Scientist: The target is a Bacillota sensor histidine kinase, possibly just one domain of it: MVDELRHLSKYDSERTKLELANIRLDELLESIIYNYQVQAFEKNIEIHSQIEPVIALVDEKKFSQVLINLLSNAIKYTNVGGVITVMCHSDEQHIYIKVVDNGIGIPEVDLKHIFERFYRVDKSRSKETGGIGVGLTIAKSIVEAHGGLLSVKSEVGIGSEFMIQLKII

The starting design is a 72-residue minibinder: SEEERRIRRIKQLIIPIELLKVLLAKVKAELEDAKRNPPPDQPEVIADLERRIRVAIRLIREFTEAAERLAQ

Predicted starting complex, target first:
């Protein structure tokens, strides 16, 4: 929590200047997935990937934080024995990244608020959930700074899909 | 240096391999125990344990191949 508040304060107090570079997004995604494979395996979660080769103009460090926030949330909220699928593909105009889980899902009433600072879907276990709303707020801010869109589709008992859409420049 | 970064990445892949081997041995032992002492949901439990073994073997192979590519 304290570290997340420091990150938010940093973004709020100054307009974040991106250090953009052409990054092998497929390699970045695979590297992050590797870092979470043991944790996922310990929880009996499979991480499947459908990642096409793509180069994106992004701030690697900040965009890594986005991907880490999405993947760590998926692992946290996917039930034991669940599945997470990470997808990346592009067309001529956009790059799409999806993180899909078959976890507990997000109630419809909460979907419009999950990107708000300090919003909590599970208010009874805030310490255990590690401030879910703060991580998503940071992720959304970074994606929007890149001129992209971070969106969610979710259904309780089915799972969630988080999607990043970036323009190809 | 470039060589130091490459060595660091190789170590980042090797450490998970060793941990996965330990976890694989644990799951194999659970499978053998489940066969000797059948649980109430034996078919689903056995299938899940066998799936986890396949996943661990695949992950060890993938990490090993990635480390070998960096070592060349």
């Amino acid at each position: 929590m304290v570290d997340e508040l420091r990150h938010l304060s940093k973004y709020d107090s100054e307009r974040t200047k991106l250090e953009l570079a052409n990054i092998r997004l497929d390699e970045l995604l695979e590297s992050i997935i590797y870092n979470y494979q043991v944790q996922a395996f310990e929880k009996n979660i499979e991480i499947h990937s459908q990642i096409e080769p793509v180069i994106a103009l992004v701030d690697e460090k900040k965009f890594s934080q986005v991907l880490i926030n999405l993947l760590s949330n998926a692992i946290k909220y996917t039930n034991v024995g669940g599945v997470i699928t990470v997808m990346c593909h592009s067309d001529e105009q956009h790059i799409y990244i999806k993180v899909v889980d078959n976890g507990i899902g997000i109630p419809e009433v909460d979907l419009k608020h999950i990107f708000e600072r300090f919003y909590r879907v599970d208010k009874s276990r805030s310490k255990e959930t590690g401030g879910i709303g703060v991580g998503l707020t940071i992720a959304k801010s970074i994606v929007e700074a890149h001129g992209g869109l971070l969106s969610v589709k979710s259904e309780v008992g089915i799972g969630s899909e988080f999607m990043i859409q970036l323009k190809i420049i | 240096s470039e060589e130091e970064r490459r060595i660091r990445r190789i170590k980042q892949l090797i450490i998970p391999i060793e941990l996965l081997k330990v976890l694989l041995a644990k799951v194999k032992a659970e499978l053998e125990d489940a066969k000797r002492n059948p649980p109430p949901d034996q078919p689903e439990v056995i299938a899940d344990l066998e799936r986890r073994i396949r996943v661990a073997i695949r992950l060890i192979r993938e990490f090993t191949e990635a480390a070998e590519r960096l070592a060349q």

Where do they meet?

Colleague: Mainly along a target helix bearing Tyr34, Gln37, Val38, Phe41 and Glu42, followed by Asn44 in a loop and Glu46 on a strand. Two binder helices lie against this surface. All structures here are computed, and whether a change helps or hurts binding is a prediction that no measurement has checked.

Scientist: What does P16K do in the first round?

Colleague: Binder Pro16, on the first helix, only grazes target Val38. The variant scores below the starting design, which remains our template, the best design so far. The model cannot place the variant reliably, so the cause is unclear.

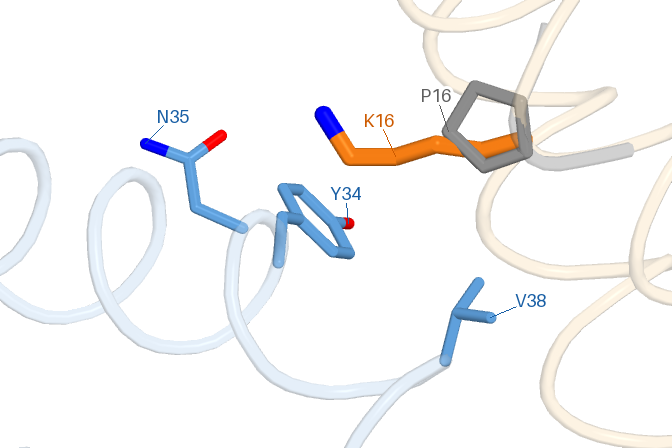
P16K laid onto the earlier pose, with the old side chain gray, the new one orange, and target Tyr34, Asn35 and Val38 blue. In every panel, a dashed line is a polar contact in that particular model; some don't hold up in repeat predictions, and the text doesn't count them.

Scientist: And R52W, on the second helix?

Colleague: Binder Arg52 rests against target Asn44. The change is predicted to be severely damaging, and no dependable pose emerges. Perhaps a rigid ring cannot replace a flexible, polar side chain beside this loop.

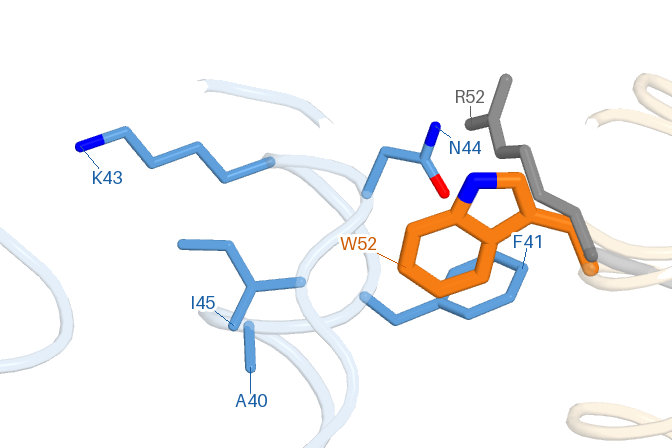
R52W laid onto the earlier pose, with target Phe41, Lys43 and Asn44.

Scientist: What about A56F?

Colleague: Ala56, on the binder's second helix, sits against target Phe41. Phenylalanine badly underperforms in silico, with no convincing placement. The small alanine probably leaves room that the target's ring needs.

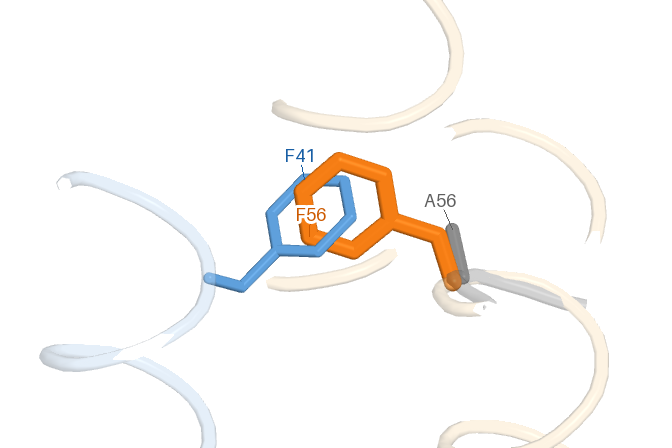
A56F laid onto the earlier pose, with target Phe41.

Scientist: Next door, what does V55Y do?

Colleague: Binder Val55 touches target Phe41 and Glu46. The variant is superior by the score and becomes the template. Tyrosine keeps both contacts and hydrogen-bonds to target Gln37 and the backbone of Ile47. Its reach from helix to strand may explain the gain.

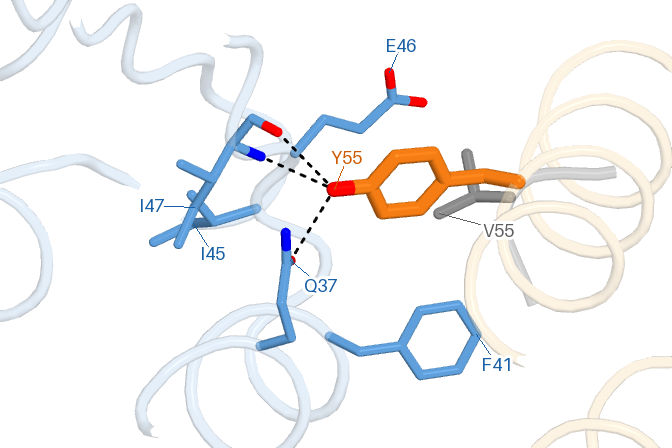
V55Y with target Gln37, Phe41, Glu46 and Ile47.

Scientist: Then Y55I, replacing the tyrosine that makes those contacts?

Colleague: It scores below the template, so Tyr55 stays. Isoleucine still meets target Phe41 and Glu46, and binder Arg52 gains contact with Phe41, but the tyrosine's hydrogen bonds vanish. Losing either the ring or the hydroxyl could matter in this template.

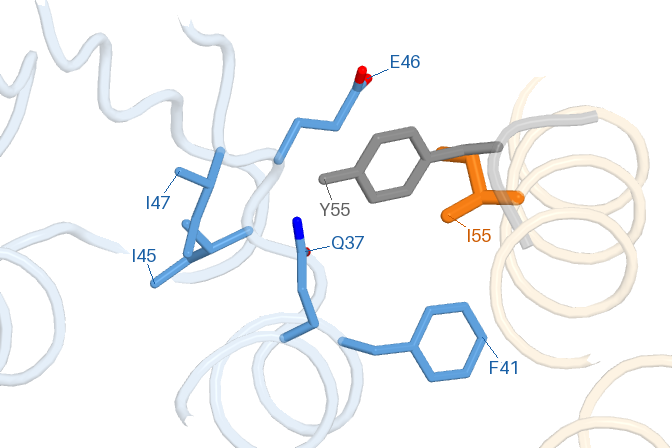
Y55I with target Gln37, Phe41, Glu46 and Ile47.

Scientist: How does L19K fare?

Colleague: Leu19, on the binder's first helix, leans on target Val38. The change is predicted to be advantageous and is carried forward. Lysine touches the same valine, so the contacts don't explain the gain. Leucine may simply suit this spot less well.

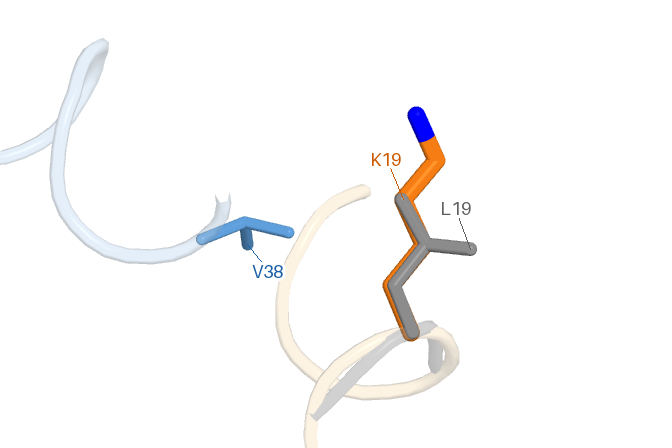
L19K with target Val38.

Scientist: And Y55W?

Colleague: Binder Tyr55 spans target Gln37, Phe41, Glu46 and Ile47. With tryptophan, the design is far less likely to bind, by the model. The new ring lies against target Phe41, Asn44, Ile45 and Glu46 without tyrosine's hydrogen bonds. Binder Arg52 loses its hydrogen bond to target Asn44 and engages Phe41 and its backbone. The larger ring may crowd the loop.

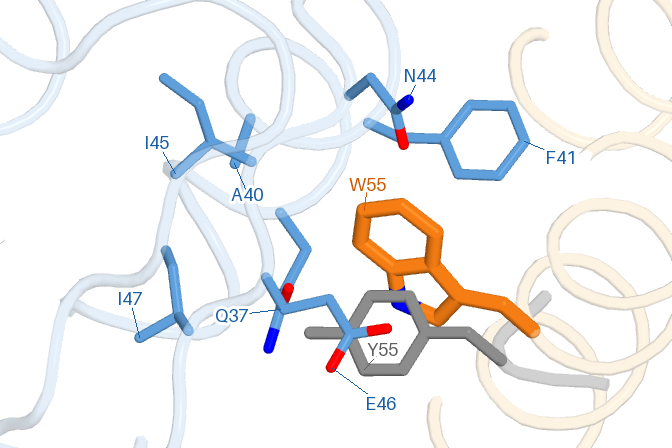
Y55W with target Phe41, Asn44, Ile45 and Glu46.

Scientist: What happens with F63W?

Colleague: Phe63, on the binder's second helix, covers target Tyr34 and Gln37. Tryptophan scores about level with the template and is not kept. It retains both partners. Elsewhere, binder Pro16, Asp48 and Arg52 gain contacts while Leu20 loses target Val38, shifts that may cancel out.

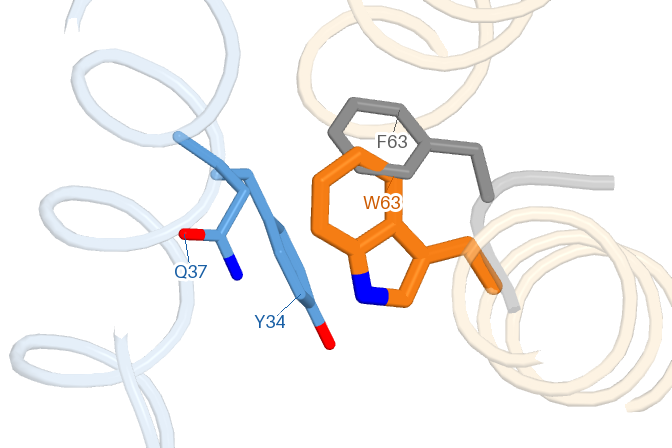
F63W with target Tyr34 and Gln37.

Scientist: What about R52L?

Colleague: In this template, binder Arg52 both touches and hydrogen-bonds to target Asn44. Leucine is far inferior by the score. The binder is modelled in a different pose, with Leu52 against target Leu5 and Arg6. Together with R52W, this suggests that arginine's polar reach helps position the binder at the loop.

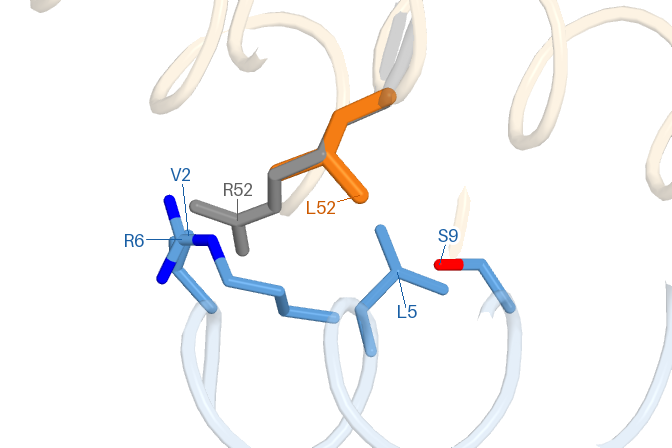
R52L with the old binder laid onto the new pose, beside target Val2, Leu5, Arg6 and Ser9.

Scientist: And E62Q?

Colleague: Glu62, on the binder's second helix, just brushes target Tyr34. Removing its charge is predicted to be tolerated, without gain, so the template stands. Glutamine makes equally faint contact, which probably explains the indifference.

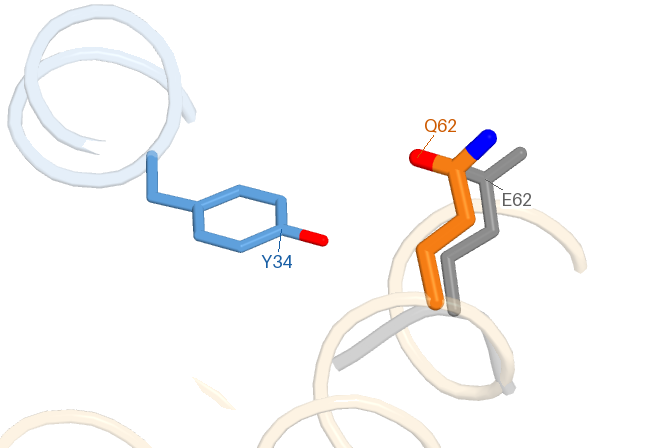
E62Q with target Tyr34.

Scientist: What does F63M do?

Colleague: It replaces the binder's ring against target Tyr34 and Gln37. The variant outperforms the template in silico and takes its place. Methionine keeps both contacts, while binder Arg52 now touches target Phe41 and hydrogen-bonds to its backbone. That bond also appears with F63W without benefit, so a better fit of the flexible methionine is a plausible reason.

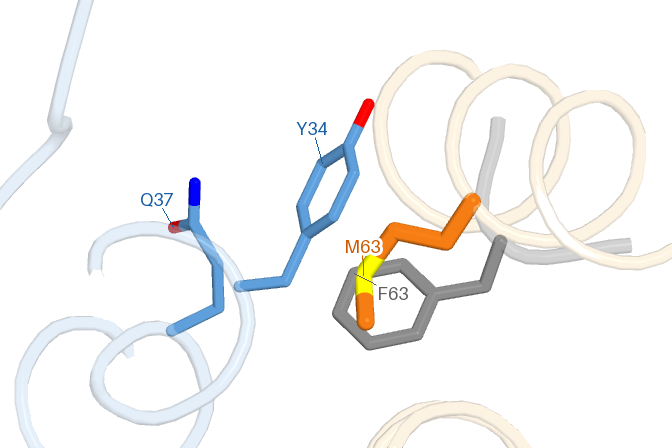
F63M with target Tyr34 and Gln37.

Scientist: How about R58K?

Colleague: Arg58, on the binder's second helix, has no consistent partner on the target. The variant is comparable by the score, and arginine stays. Lysine finds no lasting contact either, so the swap probably leaves the interface alone.

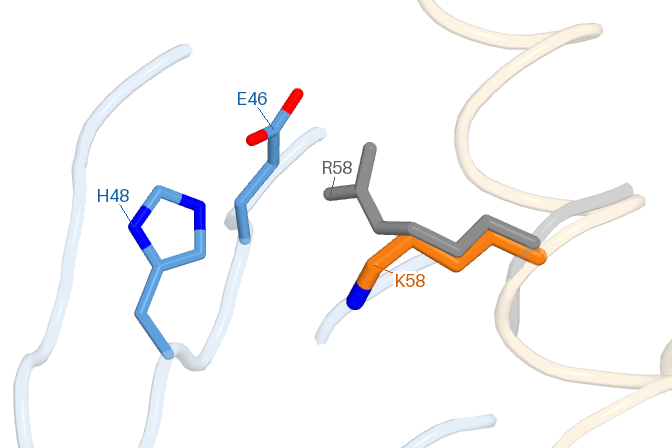
R58K with target Glu46 and His48.

Scientist: And Y55F?

Colleague: Binder Tyr55 lays its ring on target Phe41 and Glu46 and hydrogen-bonds to Gln37 and Ile47. Phenylalanine performs about equally in silico, and the template keeps tyrosine. The new ring touches target Glu46 and His48 without those bonds, so the hydroxyl seems dispensable here.

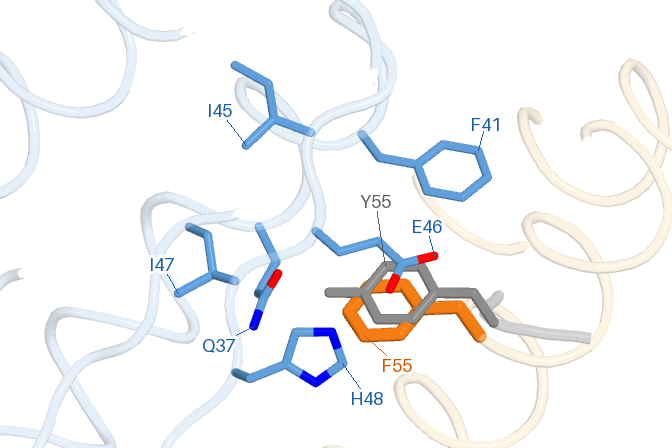
Y55F with target Gln37, Phe41, Glu46, Ile47 and His48.

Scientist: What comes of K19V?

Colleague: Binder Lys19 lies against target Val38. Valine is predicted to be tolerated but no better, so lysine remains. Valine keeps that contact, which suggests that the earlier gain owes more to replacing leucine than to adding charge.

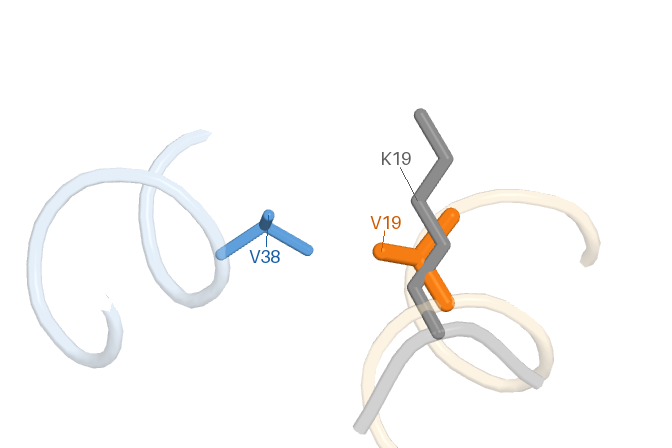
K19V with target Val38.

Scientist: What about P16N?

Colleague: Binder Pro16 now skims target Tyr34 and Val38. The variant is more likely to bind, by the model, and becomes the template. Asparagine settles against Val38 and hydrogen-bonds to target Asn35. Removing proline may ease the helix, but P16K does that too, so the short amide's fit is the likelier reason, although the templates differ.

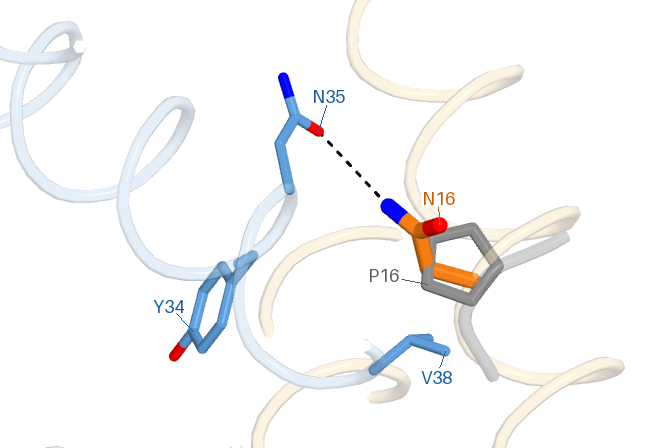
P16N with target Tyr34, Asn35 and Val38.

Scientist: And Y55I on this template?

Colleague: Binder Tyr55 still engages target Gln37, Phe41, Glu46 and Ile47. This time isoleucine scores about the same, and tyrosine is retained. Isoleucine again touches only Phe41 and Glu46, while binder Arg5 gains contact with target Glu60. The intervening changes may have made the interface less dependent on this position.

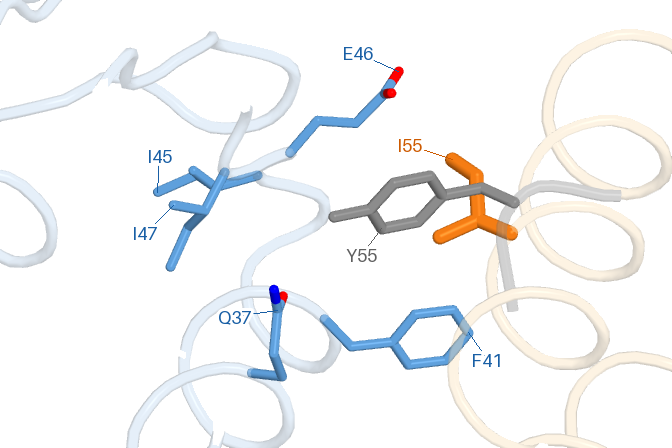
Y55I with target Gln37, Phe41, Glu46 and Ile47.

Scientist: How does D48F fare?

Colleague: Asp48, on the binder's second helix, makes only glancing contact with target Asn44 in this template. The change is predicted to be neutral and is not adopted. Phenylalanine rests on Asn44, but binder Arg51 loses its hydrogen bond to that residue, possibly an even trade.

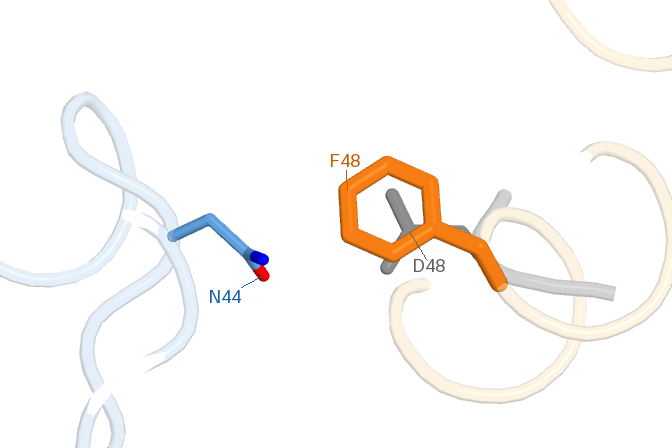
D48F with target Asn44.

Scientist: Which design comes out best overall?

Colleague: The one combining V55Y, L19K, F63M and P16N. It scores far above the start and has a confidently predicted interface: SEEERRIRRIKQLIINIEKLKVLLAKVKAELEDAKRNPPPDQPEVIADLERRIRYAIRLIREMTEAAERLAQ

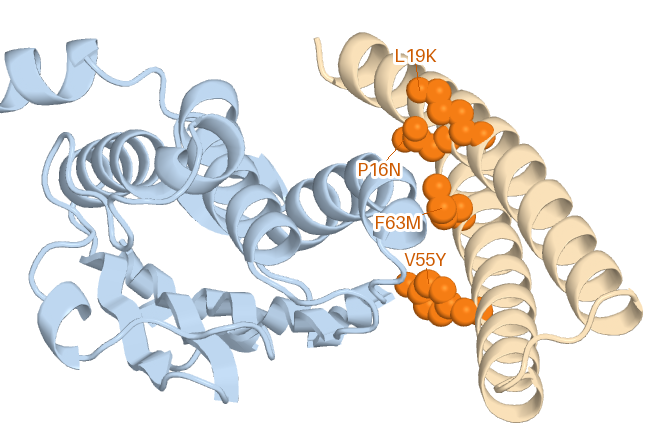
The final complex, with the target pale blue, the binder pale orange and the side chains that differ from the start as orange spheres.

Scientist: So what does this target want from a binder?

Colleague: The predictions favor a largely nonpolar face along the target helix. Binder Leu20, Leu23, Val27 and a small Ala56 surround target Phe41, while binder Leu13, Leu59 and a flexible Met63 cover target Tyr34 and Gln37. Beside target Val38, binder position 19 takes lysine or valine, apparently in preference to leucine.

Polar contacts border that face. The model favors a short amide at binder position 16 for target Asn35, and arginine at 52 for target Asn44 and the Phe41 backbone. Binder position 55 suits tyrosine, though phenylalanine and isoleucine each match it in a later template. Binder Arg5, Arg9, Arg51 and Arg69 form modelled salt bridges with target glutamates, but no round tests their worth.

On the binder, the predictions argue against lysine at 16, hydrophobic replacements at 52, tryptophan at 55 and a bulky ring at 56. The largest predicted losses all come from changes facing target Phe41 and the loop just beyond it.